How does a small helical protein grip a surface made of short strands and loops? The site on our target, a DUF4280 domain-containing protein from Hymenobacter, mixes leucines, prolines and valine with polar side chains and exposed backbone. A binder has to cover the greasy parts while finding partners for the polar groups it takes away from water. Nothing here is tested at the bench: the structures and all changes in binding are computed.

The target sequence: MADRPSHEYIQAGALLQCDKGSLPCPLSVPPRTPTVGGQPWCNTNDRDPVVNRLNFGVCAVTQKACPATCQPTQWQNVQTSVDVAGRPALLDSSFIMCAVGGRLTFLTSGQLV

The starting binder, of 86 residues: QRYMSVERAVEVLRKLREAVRRVAGDPEDQEELAEAIRIFVERSRRLRRERRYRRALRELREEMREHFTPAAMERARRIFEYILDQ

Folding the sequences together gives this model.
Amino acid sequence: MADRPSHEYIQAGALLQCDKGSLPCPLSVPPRTPTVGGQPWCNTNDRDPVVNRLNFGVCAVTQKACPATCQPTQWQNVQTSVDVAGRPALLDSSFIMCAVGGRLTFLTSGQLV
Amino acid sequence: QRYMSVERAVEVLRKLREAVRRVAGDPEDQEELAEAIRIFVERSRRLRRERRYRRALRELREEMREHFTPAAMERARRIFEYILDQ
Repeated sequence: MADRPSHEYIQAGALLQCDKGSLPCPLSVPPRTPTVGGQPWCNTNDRDPVVNRLNFGVCAVTQKACPATCQPTQWQNVQTSVDVAGRPALLDSSFIMCAVGGRLTFLTSGQLV
Repeated sequence: QRYMSVERAVEVLRKLREAVRRVAGDPEDQEELAEAIRIFVERSRRLRRERRYRRALRELREEMREHFTPAAMERARRIFEYILDQ
């Protein structure tokens, strides 16, 4: 049975995966408001390999470590009606393409159950 | 807010276990993955009494013990002990 049609907003610690990578990555988020349970919400700026500590292991396209080659583009399928520190919020259905060729998607939203 | 199902949590744990095998030769990636595992297990610990969740978690811990350095394993040790060894 398919999951419910509701959307979850993304918080720091959400597990992000790249379909060309060897490991998932918890999304690190700089301090900002709002927070839930002490974890800040994510927004469309959370696409920086250094700031957000993106590392998907060895890239199947380049055969090199992800941090050396990762080039996220722009988040797609975002919640434009919800502002997080001046930018749209991310949803569990949001995704971002890496210019190298990978597709980055969420395994988890980072929210507690 | 919606709750993560046991089935979904088990699926995530299985994917994490596969990742443990993929990073077996890389201590830095092992530490990164151990932190990802710690975060997920902490956030899914409501499911700690579910039989399928516990089985998947035990399998993940054994895979980590086989492949991870002691330093990487230490990052997740406490949450594994809390859930599985109480």

The binder's first helix lies against target Ser22, Leu23, Leu107 and Thr108. Its second runs from target Leu23 and Asn55, past Pro26, toward the terminal Val113. Each variant carries one mutation and is compared with the parent sequence, the best design up to that point.

We begin with phenylalanine in place of Met4, which is expected to enhance affinity. Both side chains rest on target Val113 from the binder's opening loop, and the rigid ring may cover it better. Binder Arg43 also gains a backbone hydrogen bond with Val113, although Tyr3 leaves that valine and Arg2 loses its salt bridge to target Glu8. Phe4 joins the parent sequence.

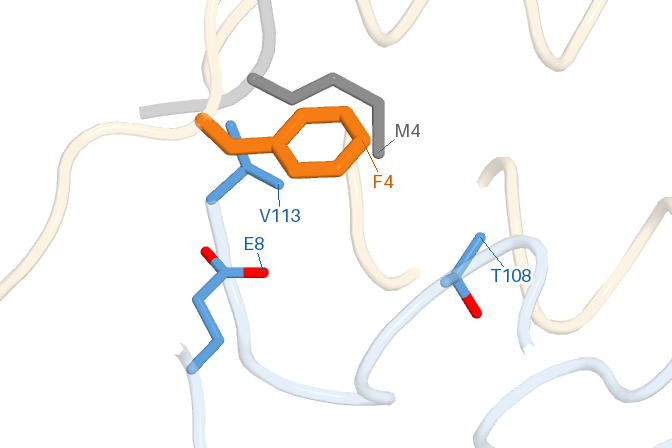
Phenylalanine in place of Met4 near target Glu8, Thr108 and Val113, with the old side chain gray, the new one orange and the target's residues blue. Dashes in these pictures mark polar contacts in a single prediction; the discussion ignores those that don't recur across predictions.

Histidine in place of Phe4 leaves predicted affinity about the same. The new ring lies against target Asp3 instead of Val113, and binder Arg8 comes near the like charge of target Arg4. Apparently the valine contact can be given up, but we keep phenylalanine.

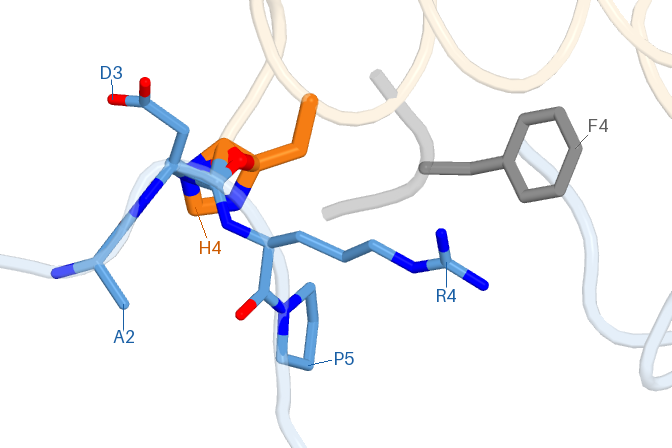
Histidine in place of Phe4 near target Asp3, Arg4 and Pro5, with the old binder laid onto the new pose.

Isoleucine in place of Phe4 is expected to reduce affinity sharply. Where phenylalanine sat on target Val113, this variant has no reliable bound position. Branching next to the backbone might suit the loop poorly, but the contacts cannot tell us.

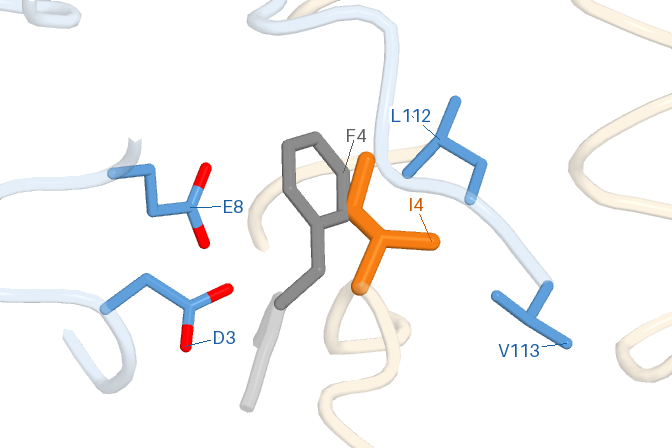
Isoleucine in place of Phe4, with target Asp3, Glu8, Leu112 and Val113.

With proline in place of Leu47, in the loop after the second helix, we expect essentially unchanged affinity. Leucine packed against target Val113, which proline only grazes. Meanwhile binder Arg45 and Arg46 gain backbone hydrogen bonds with Val113, and Arg43 bonds to target Gln39. Gains and losses may cancel, and leucine stays.

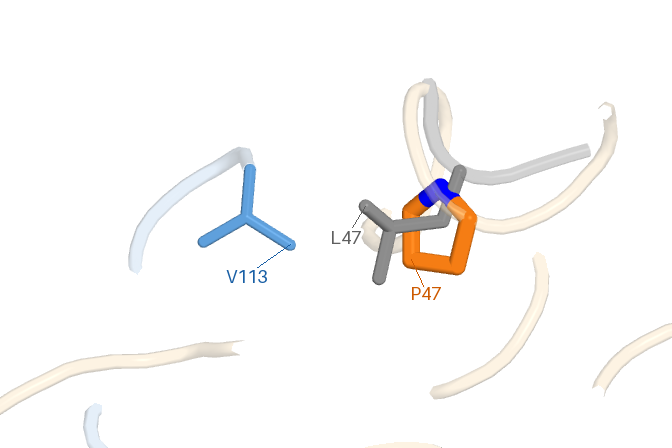
Proline in place of Leu47 beside target Val113.

A large drop in affinity is expected for lysine in place of Leu33. The leucine, on the second helix, covers target Pro24, and with lysine the complex can no longer be placed with confidence. A proline ring offers a charged amine nothing in return for lost water, which probably accounts for the cost.

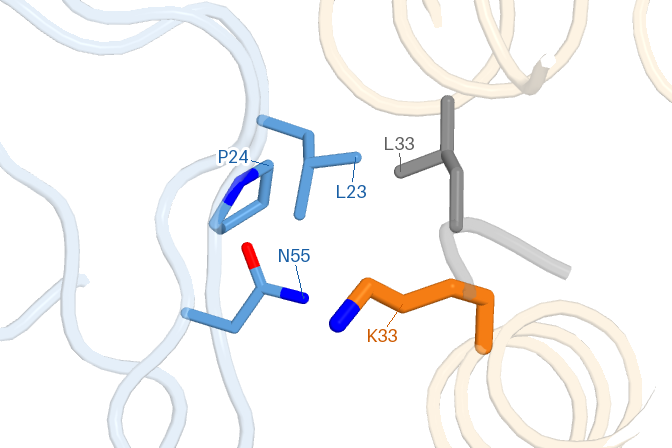
Lysine in place of Leu33, with target Leu23, Pro24 and Asn55.

Aspartate in place of Glu32, on the same helix, makes little difference to predicted affinity. Glutamate only brushes target Asn55, while the shorter acid hydrogen-bonds to it. Binder Leu33 also reaches target Leu23, and Arg43 reaches target Gly13. These additions bring no evident benefit, so the parent sequence stands.

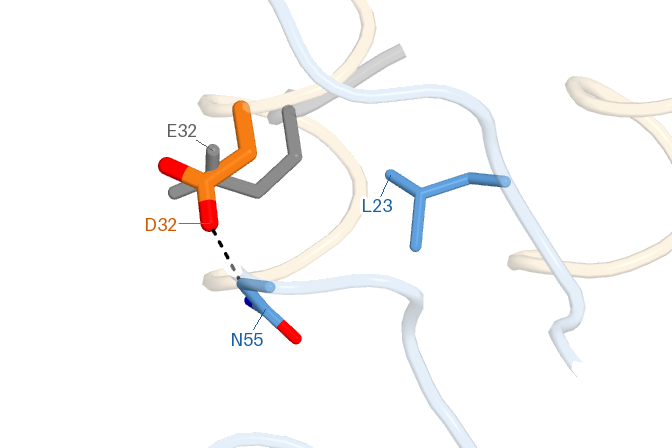
Aspartate in place of Glu32 near target Leu23 and Asn55.

On the first helix, methionine in place of Ala19 is expected to reduce affinity. Alanine sits lightly by target Ser22 and Pro24, and methionine presses onto the proline. However, binder Arg22 loses its hydrogen bond to the Ser22 backbone, and Phe40 comes off target Leu15. The extra bulk seems to displace its neighbors.

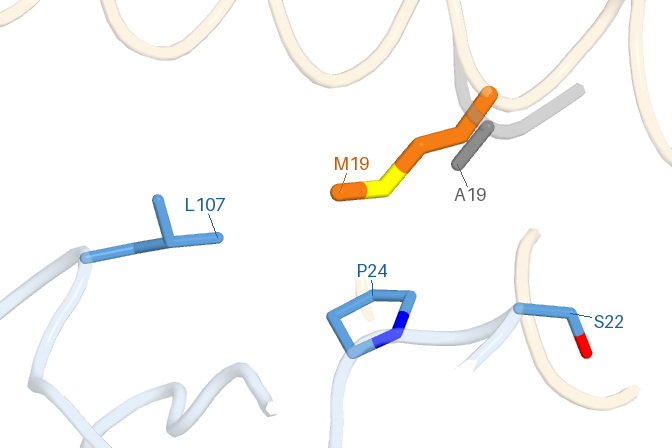
Methionine in place of Ala19, with target Ser22, Pro24 and Leu107.

Now take alanine in place of Leu47, which is expected to enhance affinity greatly. Alanine still packs on target Val113 and adds a backbone hydrogen bond to it, as do binder Arg45 and Arg46. Proline allowed those arginine bonds too, but it has no backbone NH and scarcely met the valine. The likely advantage of alanine is that it lets the loop close in while taking part itself. We carry Ala47 forward.

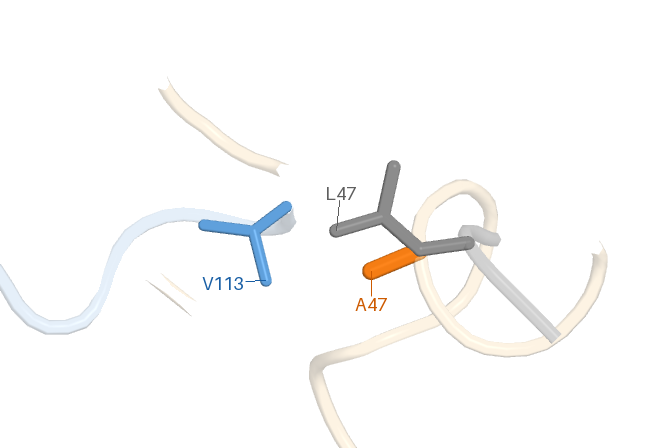
Alanine in place of Leu47 beside target Val113.

Glutamine in place of Ala19 is expected to reduce affinity substantially. Like methionine, it leans on target Pro24, at the price of the binder's Arg22 hydrogen bond and the Phe40 contact with target Leu15. Binder Val23 also leaves target Leu23. A new salt bridge from binder Arg8 to target Glu8, and Val12 packing on target Leu107, do not compensate. Polar or not, a long side chain appears to crowd this spot.

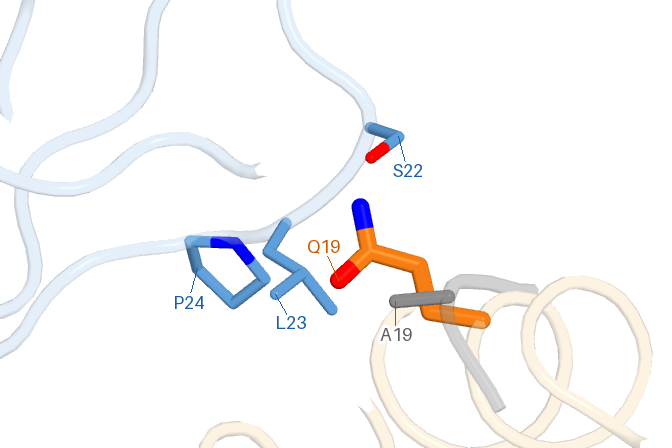
Glutamine in place of Ala19, with target Ser22, Leu23 and Pro24.

Predicted affinity falls steeply with glutamine in place of Arg22. From the first helix, arginine both lies against target Ser22 and hydrogen-bonds to its backbone. Glutamine hardly touches it, and is presumably too short for the job.

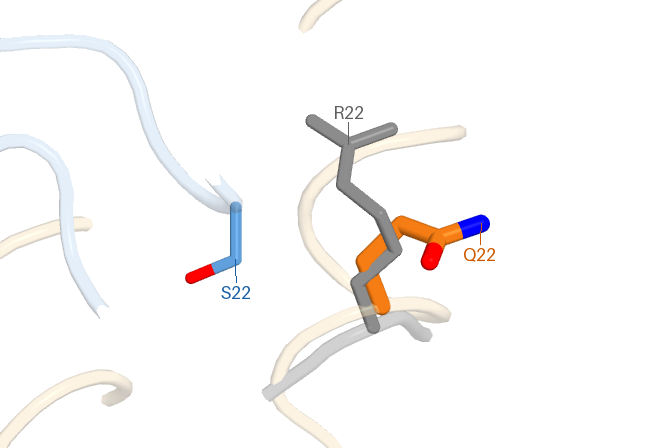
Glutamine in place of Arg22 near target Ser22.

Phenylalanine in place of Arg22 is expected to reduce affinity severely. The ring cannot supply the hydrogen bond to target Ser22, and no dependable pose emerges. Together, these substitutions suggest a need for both reach and a hydrogen-bond donor.

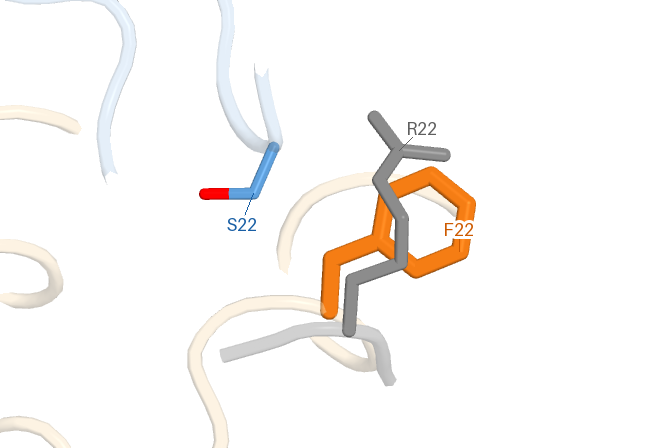
Phenylalanine in place of Arg22 near target Ser22.

For leucine in place of Gln1, no appreciable change in affinity is expected. Neither residue holds a lasting contact from the tip of the binder, so the added hydrophobic surface has little to work with.

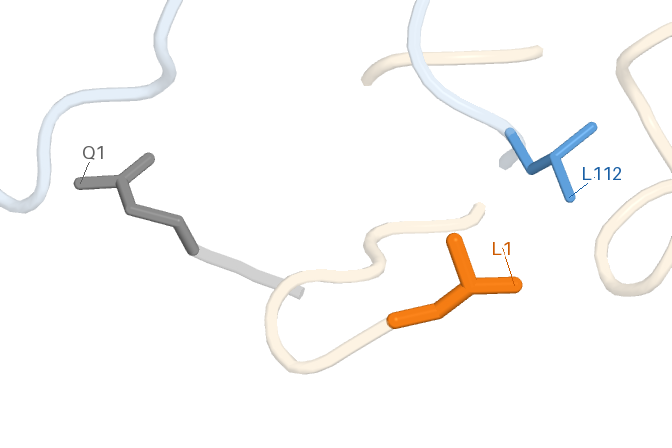
Leucine in place of Gln1 near target Leu112, with the old binder laid onto the new pose.

Arginine in place of Gln1 leaves predicted affinity much as it was. The charged side chain finds no stable partner either, and Gln1 remains.

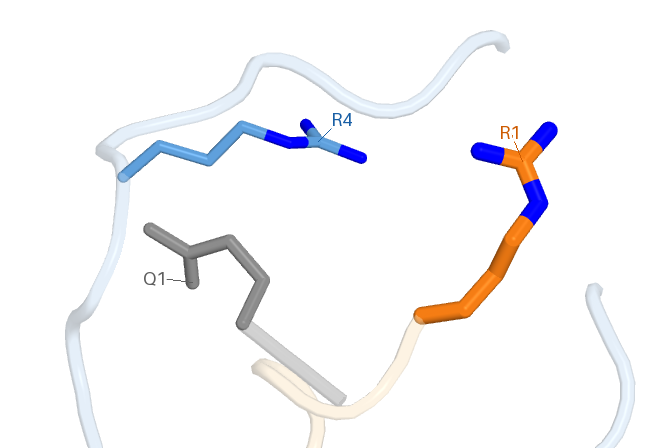
Arginine in place of Gln1 near target Arg4, with the old binder laid onto the new pose.

Glutamine in place of Glu32 is expected to enhance affinity. Glutamate merely skimmed target Leu23 and Asn55. Glutamine settles against both and against Pro26, hydrogen-bonding to the Asn55 side chain and the backbones of Pro24 and Asn55. An amide can donate to backbone carbonyls, as a carboxylate cannot, and is cheaper to bury, which plausibly explains why it outdoes both acids. Elsewhere, binder Asp29 bonds to Asn55, and Arg8 and Val12 engage target Leu107, while Phe40 leaves target Leu15. Gln32 enters the parent sequence.

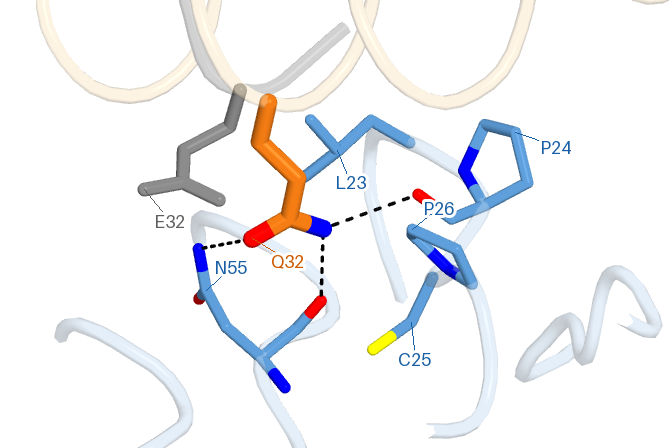
Glutamine in place of Glu32, with target Leu23, Pro24, Cys25, Pro26 and Asn55.

With isoleucine in place of Ser44, just past the second helix, we expect affinity to be much reduced. Isoleucine packs on target Val113, which serine only grazed. Binder Phe4, Arg8 and Arg43 pick up contacts with target Thr108, Asp92 and Gly110, respectively. But Arg8 and Val12 let go of target Leu107, and Arg22 no longer packs on target Ser22. The bulk may shift the binder enough to unseat its first helix.

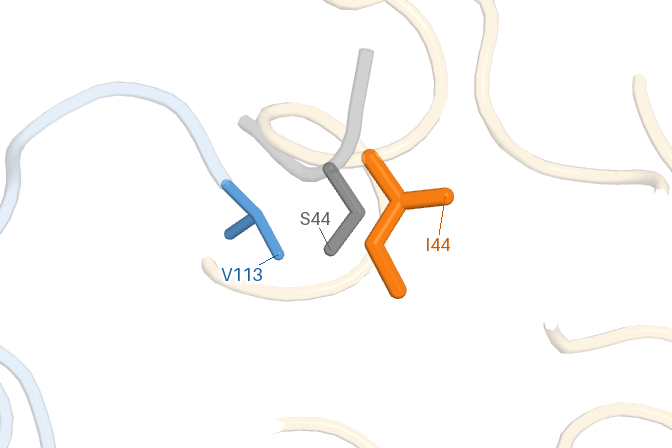
Isoleucine in place of Ser44 beside target Val113.

Histidine in place of Arg2 is expected to be roughly neutral for affinity. Arginine rests on target Asp92, whereas histidine has no persistent partner. That contact seems to contribute little, and the parent sequence is unchanged.

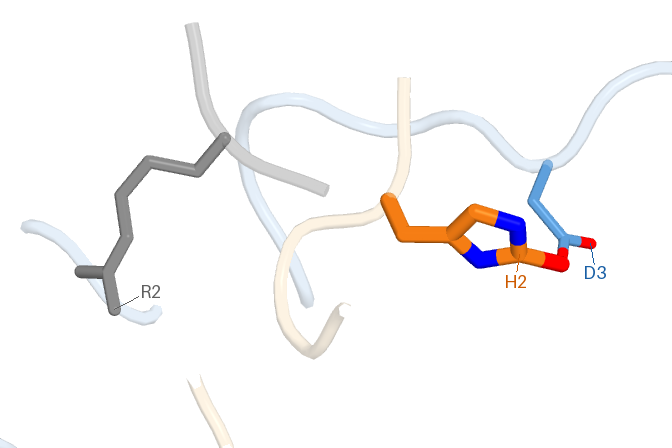
Histidine in place of Arg2 near target Asp3, with the old binder laid onto the new pose.

Phenylalanine in place of Gln32 is expected to reduce affinity. The ring covers target Leu23, Cys25, Pro26 and Asn55, but makes none of glutamine's hydrogen bonds. Binder Asp29 also loses its bond to Asn55, and Ala36 slips off target Leu15. Covering this patch is probably not enough when its polar groups go unanswered.

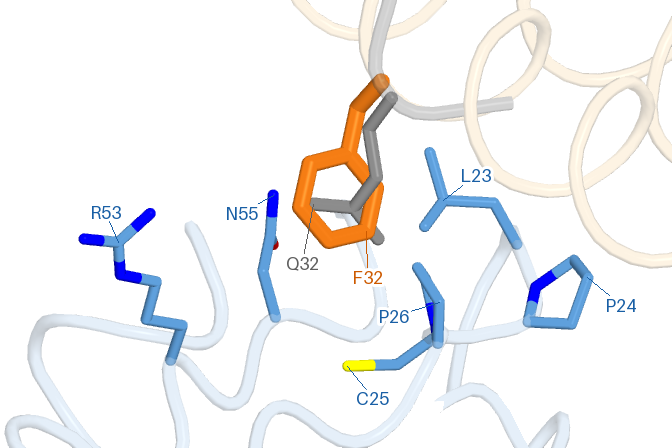
Phenylalanine in place of Gln32, with target Leu23, Cys25, Pro26 and Asn55.

Asparagine in place of Phe4 leaves expected affinity about level. It gives up target Val113 and forms no steady contact instead. Since histidine is tolerated too, valine packing alone cannot explain the results at this position. Phenylalanine stays.

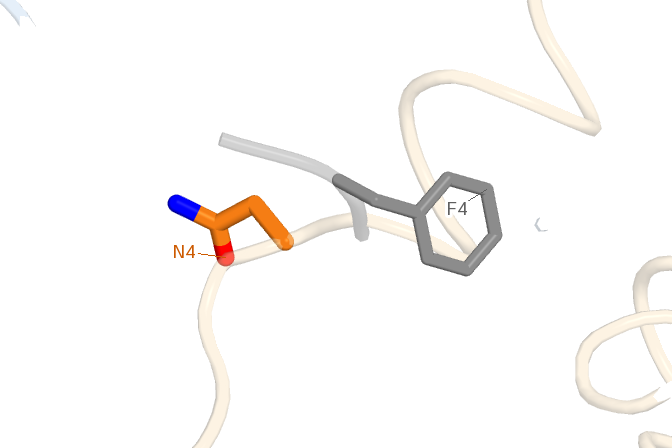
Asparagine in place of Phe4, with the old binder laid onto the new pose and no target residue close enough to be drawn.

The best design therefore has phenylalanine in place of Met4, glutamine in place of Glu32 and alanine in place of Leu47. Its interface is modelled with confidence, and its predicted affinity is far above that of the starting binder.

The final sequence: QRYFSVERAVEVLRKLREAVRRVAGDPEDQEQLAEAIRIFVERSRRARRERRYRRALRELREEMREHFTPAAMERARRIFEYILDQ

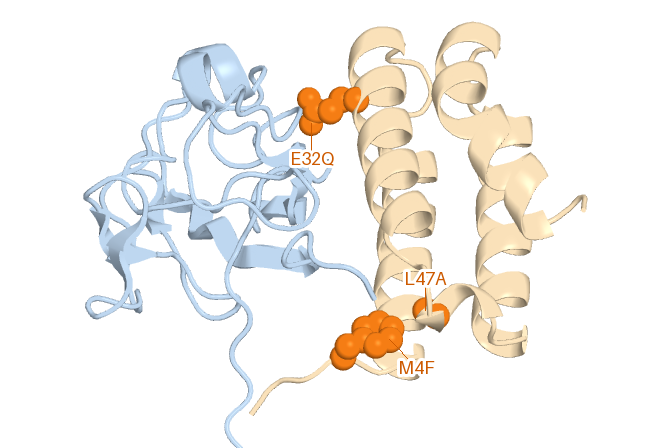
The final complex, with the target pale blue, the binder pale orange and the side chains that differ from the start as orange spheres.

So what does this target want? The predictions favor a binder that answers its exposed backbone: a long donor, Arg22, for target Ser22, a neutral amide, Gln32, for target Pro24 and Asn55, and a small Ala47 in a loop that hydrogen-bonds to target Val113. They also favor a hydrophobic Leu33 over target Pro24. Binder Arg8, Val12, Ile39, Phe40 and Arg43 contribute contacts as well, though their side chains are never varied.

At the edge, binder positions 1 and 2 tolerate the changes tried, and position 4 accepts phenylalanine, histidine or asparagine but not isoleucine. The predictions argue against a charge at 33, a ring at 22 or 32, and added bulk at 19 or 44, where a new local contact comes with losses elsewhere in the interface.